The target is a type II toxin-antitoxin system PemK/MazF family toxin from Deinococcus.

Target sequence: MTRGKAYPRGAVVLVDLDPSTGSEQGRKRPCIVLSDMKTVRTSGSRPLYFIVPLTTANKLTGPLAPQLKARPGGLPADSTALIMHARAIDPARIVRQWGTVDAQDVATLQAALRVLAEG

Starting nanobody, numbered sequentially along the chain: DVQLVESGGGVVQPGGSLRLSCVASGYTLDIFPMGWYRQAPGKEREKVAHIDFGGDTHYADSAKGRFTISRDESKNTVYLQMNSLRPEDTAAYYCRALEARNYKAYWGQGTLVTVSS

Predicted structure:
């Protein structure tokens, strides 16, 4: 079976980011899925997911480092989203889902990506 | 459920060093983050350091430059190396872990650190 588990936008997932190169994030790390499931299902024979990695120990501030609050069923701990490290991944990198963030958190991340892309 | 057992506390002179260990057992696949807190007599419990699932570390200002948190994932163990100890570091030190799926925090029983002449 090549069909994997589907992860909707807002899913909090543990992702294996190894191997990595240079300043890329590595190791297993919690991430938030931002890709739309409709887009993922129509992007080709094997869907890719777009994710933003998280850290609980970030010293970065500013518009590319949004702060997200822990919630039951969502993020397990207050986290910083690492917008500069957002990337596409193969679903094989997804280890398991921990929760789902709400629409407000998704909107915050989308706004931060817009800042990154538009300047 | 997760159980946390701390060890490595003791009595040391100022300027000395101690290494604390916290071993997690039970359901340990999604422990995130793990860290150390301390409580001195008459004070509120405070964070000392934590290490998250990705290996990123954070230290309280009082610990920076003197304490190092690390993790051995194969043993489900987190360490706190405490160097240049001061009398104000005297406290009960507690390991804390969060299980990511159920949002439940777990605490160890604590290990006592006494820094005195």
């Amino acid at each position: 079976m090549t069909r994997g588990k589907a992860y909707p936008r807002g899913a909090v997932v543990l992702v294996d980011l190894d191997p990595s190169t240079g300043s890329e994030q590595g190791r297993k790390r919690p991430c938030i899925v931002l890709s739309d499931m409709k887009t993922v299902r129509t992007s080709g024979s094997r869907p890719l997911y777009f994710i933003v990695p998280l850290t609980t120990a970030n010293k970065l501030t500013g518009p590319l480092a949004p702060q997200l609050k822990a919630r039951p069923g969502g993020l397990p701990a207050d986290s910083t989203a690492l917008i500069m490290h957002a990337r596409a991944i193969d679903p094989a990198r997804i280890v398991r889902q921990w929760g789902t963030v709400d629409a407000q958190d998704v909107a915050t991340l989308q706004a931060a990506l817009r800042v990154l892309a538009e300047g | 459920d997760v159980q946390l057992v701390e060890s490595g506390g003791g009595v040391v002179q100022p300027g000395g060093s101690l290494r604390l260990s916290c071993v997690a057992s039970g359901y340990t696949l999604d422990i995130f983050p793990m860290g150390w807190y301390r409580q001195a007599p008459g004070k509120e419990r405070e964070k000392v350091a934590h290490i998250d699932f990705g290996g990123d570390t954070h230290y309280a200002d009082s610990a920076k430059g003197r304490f190092t948190i690390s993790r051995d994932e194969s043993k489900n163990t987190v360490y706190l190396q405490m160097n240049s100890l001061r009398p104000e570091d005297t406290a009960a030190y507690y390991c804390r872990a969060l299980e990511a799926r159920n949002y439940k925090a777990y605490w160890g029983q604590g290990t006592l650190v006494t820094v005195s002449s």

All structures and effects on binding described here are computed predictions, not measurements.

## Variant 1: D56E

What happens when D56E lengthens an acidic side chain in the binder's CDR2?

It is expected to hurt binding, so the starting design remains the baseline. Like Asp56, Glu56 forms a salt bridge with target Arg29 and a hydrogen bond to target Thr55, so the contacts do not explain the loss.

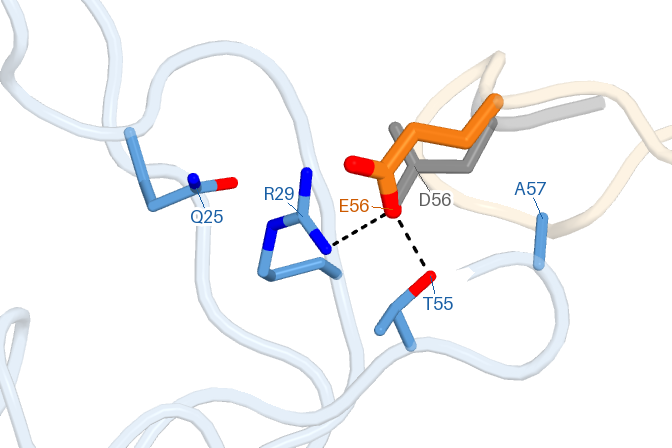
D56E near target Arg29 and Thr55, with the old side chain gray, the new one orange and target residues blue. In every panel, a dashed line is a polar contact in that particular model; the text counts only contacts that most of the models share.

## Variant 2: L98Y

How does an aromatic ring in CDR3, through L98Y, fare?

This substitution is expected to hurt. Leu98 rests against target Pro76 and Ala77, whereas Tyr98 keeps only Pro76. Elsewhere, binder His58 gains contact with target Asn58, and binder Tyr103 loses target Gly74. A rigid ring may fit here less well than an aliphatic chain.

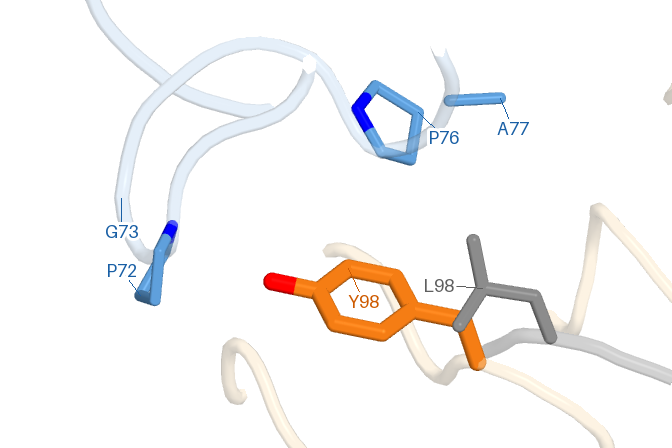
L98Y beside target Pro72, Pro76 and Ala77.

## Variant 3: A100M

What does A100M do by enlarging a small CDR3 residue?

It is expected to hurt badly. Ala100 nestles against target Pro76 and Trp98, and with methionine the binder cannot be placed reliably. There may be room for little more than a methyl group.

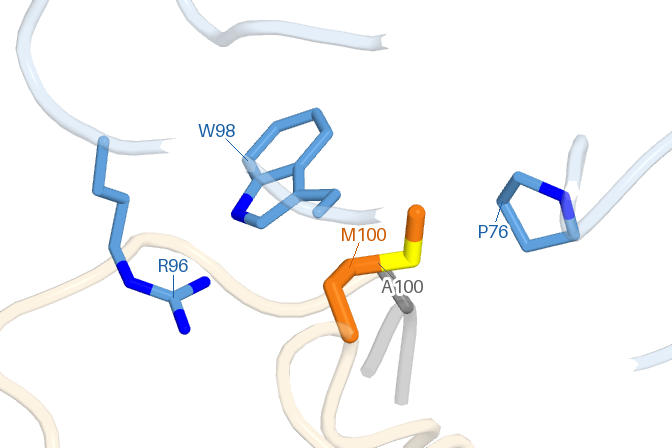
A100M with target Pro76, Arg96 and Trp98.

## Variant 4: G54Q and T57I

What follows from pairing G54Q with T57I in CDR2?

Together they are expected to hurt greatly. Gly54 only skims target Arg27, Lys28 and Arg29, and Thr57 grazes target Ala57. The variant has no dependable binding geometry, perhaps because of added bulk, but neither substitution can be singled out.

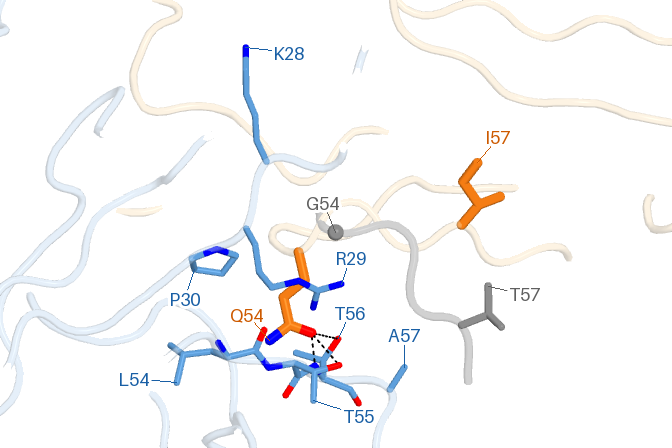
G54Q and T57I near target Lys28, Arg29, Thr56 and Ala57.

## Variant 5: Y103F

What is the effect of removing a CDR3 hydroxyl with Y103F?

The change is expected to hurt. Both rings lie against target Pro72, Leu75 and Pro76, and Phe103 trades target Gly74 for Ala70 and Arg71. These contacts offer no clear cause, but show that touching more residues need not improve a design.

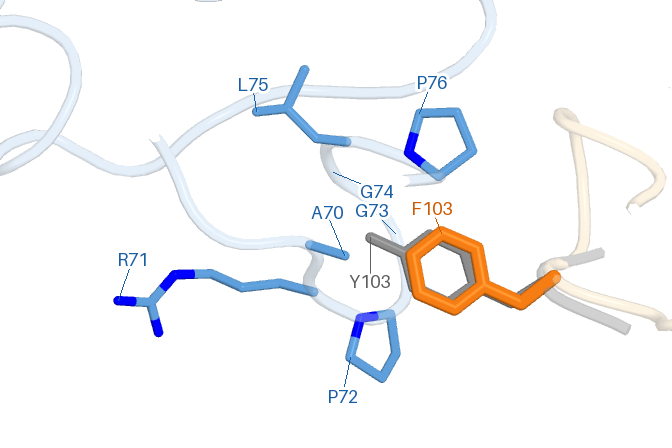
Y103F along the target loop from Ala70 to Pro76.

## Variant 6: D52H

How does CDR2 respond when D52H exchanges an acid for a ring?

Binding is expected to suffer severely. Asp52 sits against target Thr56 and hydrogen-bonds to its side chain and backbone, as well as to target Thr55. Histidine leaves the binder's placement uncertain, probably because it cannot reproduce the compact carboxylate's bonds.

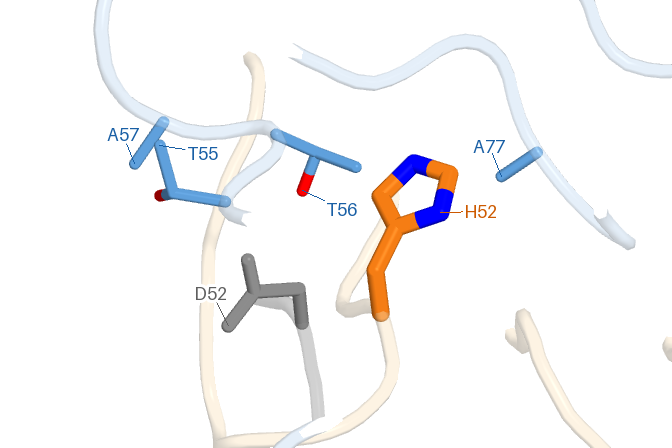
D52H beside target Thr55, Thr56 and Ala57.

## Variant 7: F32Y and D52T

What if F32Y in CDR1 accompanies D52T in CDR2?

The pair is expected to hurt a great deal. Phe32 normally contacts target Pro30, Thr56, Pro76 and Trp98, but no reliable complex emerges for this variant. Losing the hydrogen bonds of binder Asp52 is a plausible cause, though not isolated here.

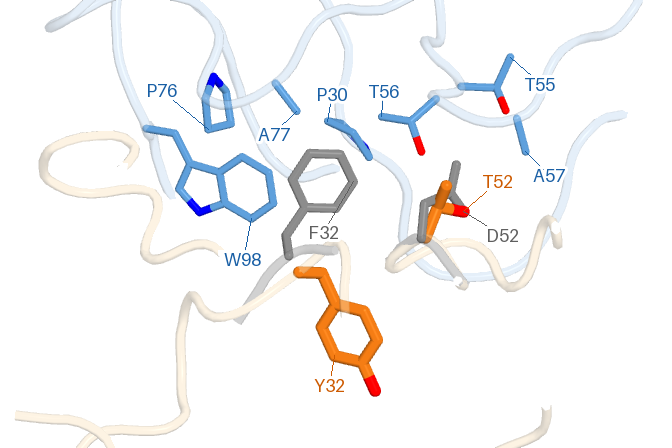
F32Y and D52T laid onto the earlier design's pose, near target Pro30, Thr55, Thr56 and Trp98.

## Variant 8: F32Y and L98M

How does F32Y fare alongside L98M in CDR3?

This combination is expected to help, and both substitutions enter the baseline. Tyr32 keeps the contacts of Phe32. Met98 holds target Pro76 but gives up Ala77, which binder Pro33 now meets. Binder Arg71 no longer sits close to target Arg27, possibly easing repulsion, although binder Asp52 loses its bond to target Thr55. Neither substitution earns the credit alone, but D52T now looks the likelier problem in the previous pair.

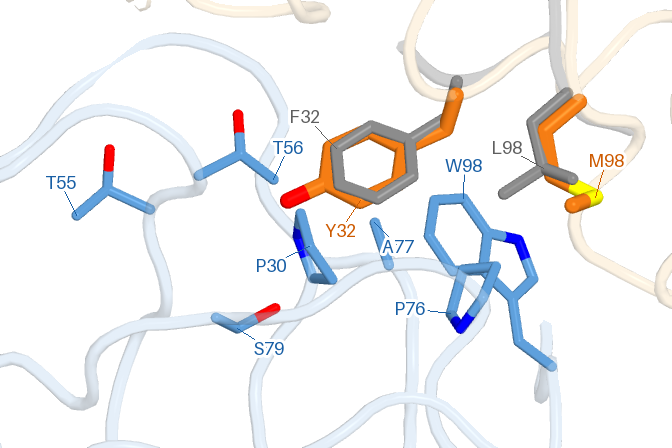
F32Y and L98M with target Pro30, Pro76, Ala77 and Trp98.

## Variant 9: P33L

What comes of replacing a CDR1 proline through P33L?

It is expected to help, and is carried forward. Pro33 leaned on target Ala77, while Leu33 only brushes that residue and target Thr56. The benefit may come from letting the loop settle differently: new hydrogen bonds join binder Tyr32 to target Ser79, the binder's Leu29 backbone to target Arg96, and binder Arg101 to the target's Gln97 backbone. A few packing contacts are lost in exchange.

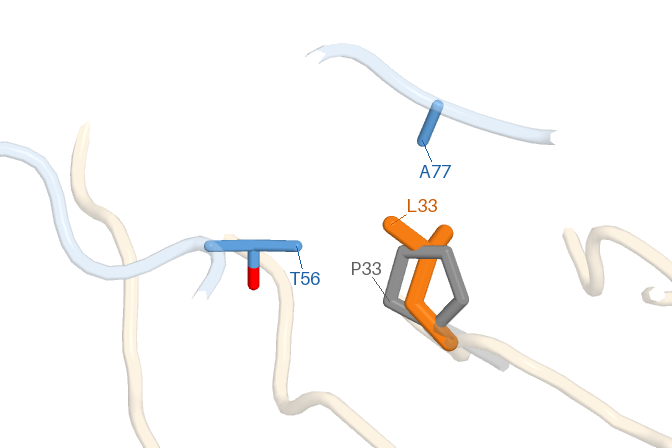
P33L next to target Thr56 and Ala77.

## Variant 10: M98S

What does a small polar residue, from M98S, do in CDR3?

It is expected to hurt considerably. Met98 touches target Pro76, whereas Ser98 makes no lasting contact, and the new bonds from binder Leu29 and Arg101 disappear. Serine is probably too short and polar to cover the proline ring.

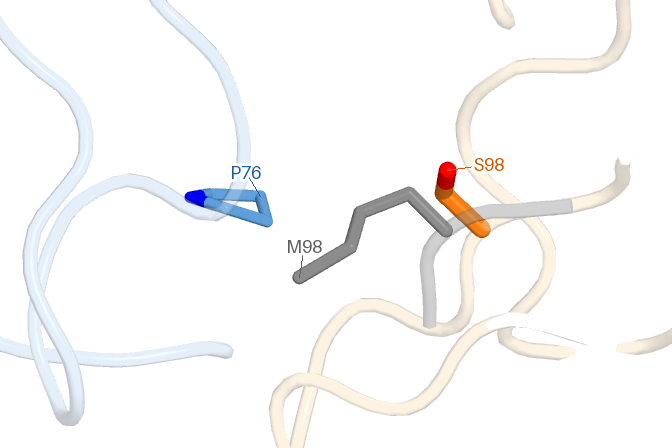
M98S beside target Pro76.

## Variant 11: D30E and Y32F

How do two conservative CDR1 substitutions, D30E and Y32F, play out?

They are expected to hurt sharply. Glu30 retains the aspartate's salt bridge to target Arg96 and hydrogen bond to target Trp98, and also reaches target Leu14. Phe32 cannot hydrogen-bond to target Ser79, and the bonds from binder Leu29 and Arg101 vanish. The longer acid, the missing hydroxyl or both could be responsible.

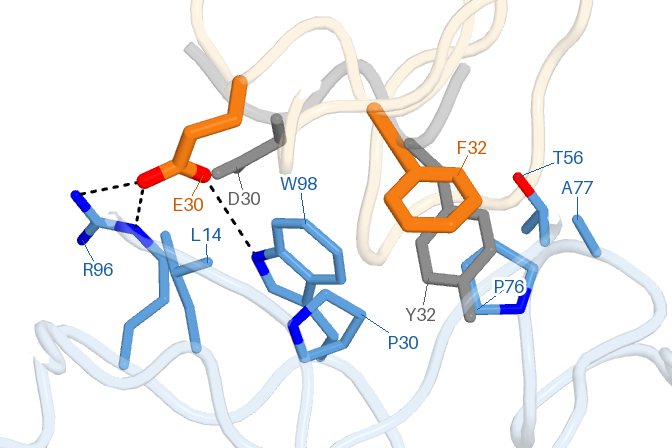
D30E and Y32F among target Leu14, Pro76, Arg96 and Trp98.

## Variant 12: A100I

What happens when A100I puts a branched side chain into CDR3?

A large loss of binding is expected. In this baseline Ala100 lies against target Trp98, and isoleucine yields no trustworthy arrangement of the two proteins. As with methionine, crowding is the likely reason.

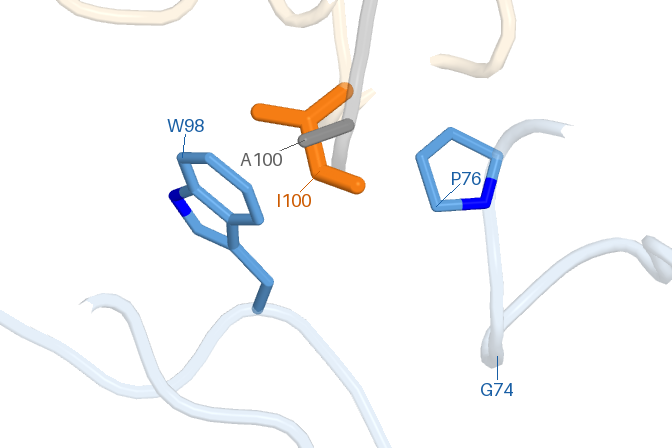
A100I near target Gly74, Pro76 and Trp98.

## Variant 13: D30Q

What is the result of swapping an acid for a neutral amide with D30Q?

The swap is expected to hurt heavily. Gln30 makes only glancing contact with target Arg96 and Trp98, losing the salt bridge and hydrogen bond of Asp30. The negative charge appears to anchor CDR1 to this target strand.

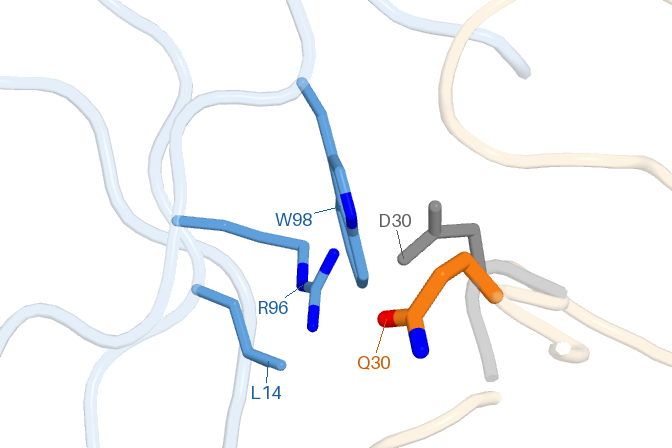
D30Q with target Leu14, Arg96 and Trp98.

## Variant 14: D30E and Y32V

How does D30E fare when paired with Y32V?

This pairing is expected to hurt substantially. Glu30 preserves the aspartate's contacts, but Val32 reaches only target Pro76 and Trp98, losing Pro30, Ala77 and the bond to Ser79. The bonds from binder Leu29 and Arg101 go again, as in the other D30E pair, so the smaller valine may not be the whole explanation.

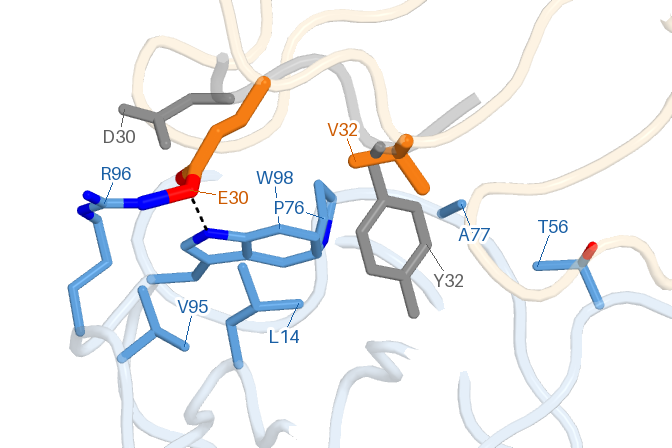
D30E and Y32V near target Pro76, Ala77, Arg96 and Trp98.

## Variant 15: D56L

What if D56L makes a CDR2 acid hydrophobic?

It is expected to hurt severely. Leucine can supply neither the salt bridge to target Arg29 nor the hydrogen bond to target Thr55, and the binder finds no convincing position. Together with D56E, this suggests that both charge and length matter.

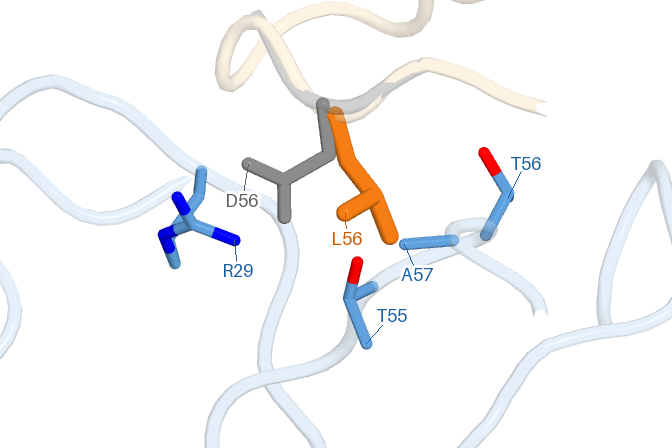
D56L laid onto the earlier design's pose, beside target Arg29 and Thr55.

## Variant 16: G54P

What does stiffening CDR2 with G54P do?

It is expected to help, and joins the baseline. Where glycine hardly engaged the target, Pro54 fits against target Arg29 and Pro30 and makes a backbone hydrogen bond to target Arg27. Binder Leu33 also settles against target Thr56, though binder Arg101 loses its bond to target Gln97. Proline may hold the turn in a suitable shape while adding nonpolar surface.

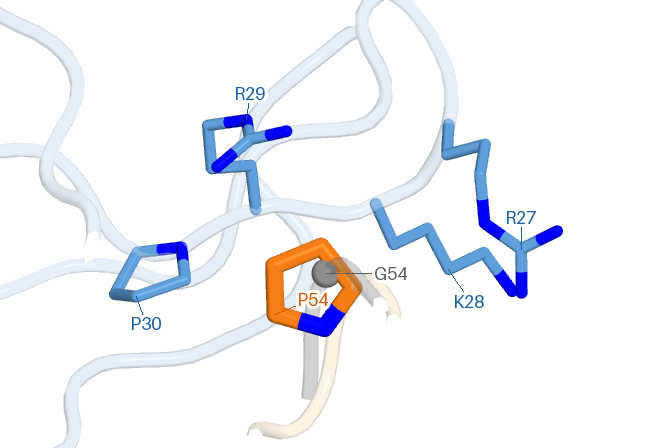
G54P along target Arg27, Lys28, Arg29 and Pro30.

## Variant 17: Y32G

What happens when Y32G removes a CDR1 side chain altogether?

The removal is expected to hurt. Tyr32 spans target Pro30, Thr56, Pro76, Ala77 and Trp98 and bonds to Ser79, while glycine merely grazes Trp98. Lost packing probably explains the drop. It is milder than for either D30E pair, which hints that Glu30 was costly, although the baselines differ.

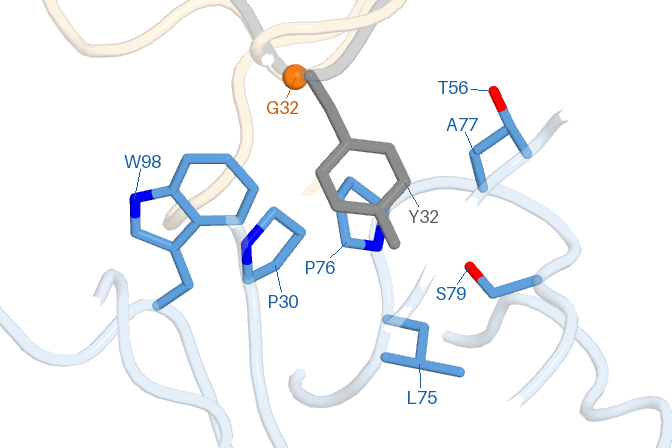
Y32G amid target Pro30, Pro76, Ser79 and Trp98.

## Variant 18: D30Y

How does an aromatic ring serve in place of the CDR1 acid, in D30Y?

It is expected to hurt greatly. Tyr30 still touches target Arg96, but has no salt bridge and loses its hold on target Trp98. Binder Arg101 also parts from that tryptophan. As with glutamine, a neutral residue seems unable to replace the carboxylate.

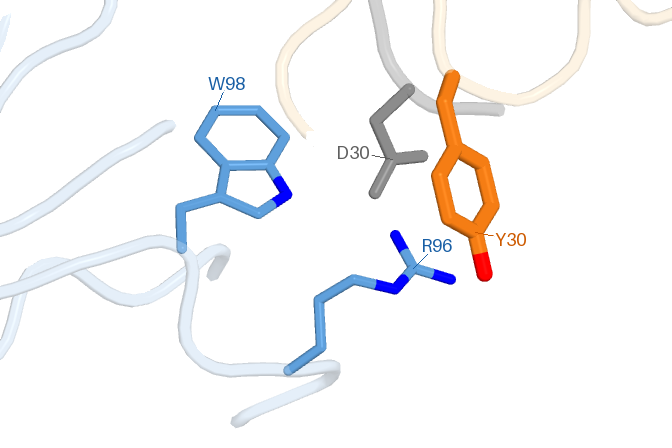
D30Y beside target Arg96 and Trp98.

## Variant 19: H58Y

What follows when H58Y exchanges one CDR2 ring for another?

It is expected to make little difference, and the baseline keeps histidine. His58 contacts target Asn58, whereas Tyr58 only brushes target Thr56, suggesting that the histidine's contact contributes little.

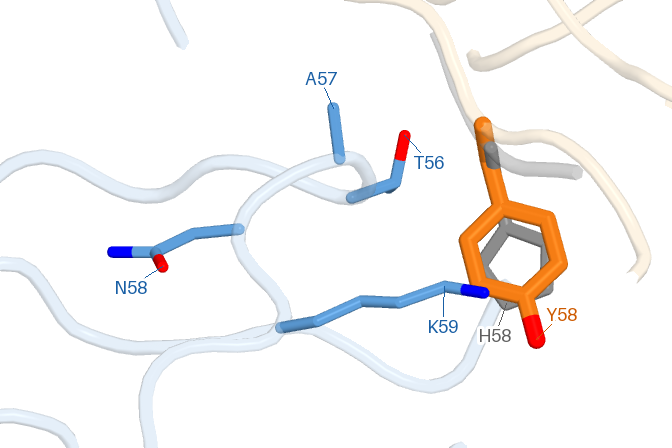
H58Y near target Thr56, Ala57 and Asn58.

## What the target wants

The best design carries F32Y, P33L, G54P and L98M. Its interface is confidently modelled, and it is predicted to bind far better than the starting nanobody.

Final sequence: DVQLVESGGGVVQPGGSLRLSCVASGYTLDIYLMGWYRQAPGKEREKVAHIDFPGDTHYADSAKGRFTISRDESKNTVYLQMNSLRPEDTAAYYCRAMEARNYKAYWGQGTLVTVSS

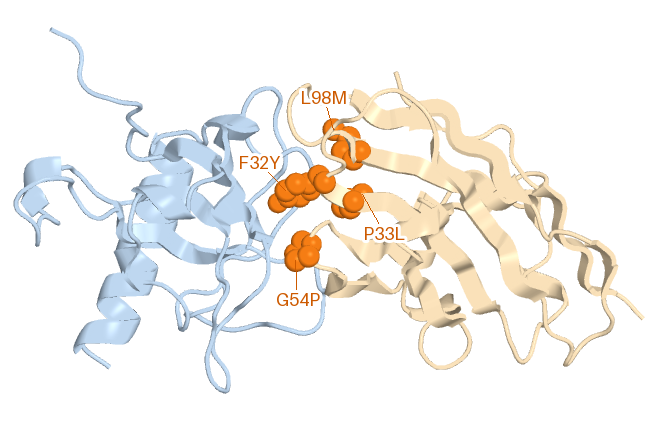
The whole final complex, with the target pale blue, the binder pale orange and the side chains that differ from the start as orange spheres.

The predictions favor short acids at three binder positions: Asp30 facing target Arg96 and Trp98, Asp52 bonding to target Thr56, and Asp56 pairing with target Arg29. Every variant that replaces one of them is expected to hurt, even with glutamate.

For the nonpolar surface around target Pro30, Pro76 and Trp98, they favor binder Tyr32, whose hydroxyl reaches target Ser79, with a flexible hydrophobic residue at 98, a small alanine at 100 and tyrosine at 103. Binder Phe53 also covers target Leu14, Lys28 and Trp98, but is never varied. Loop shape seems to matter too, with leucine preferred over proline at binder position 33 and proline over glycine at 54.

The binder changes they disfavor are neutralizing or lengthening the acids, enlarging Ala100, stripping the ring from Tyr32 or the hydroxyl from Tyr103, and placing serine or tyrosine at 98.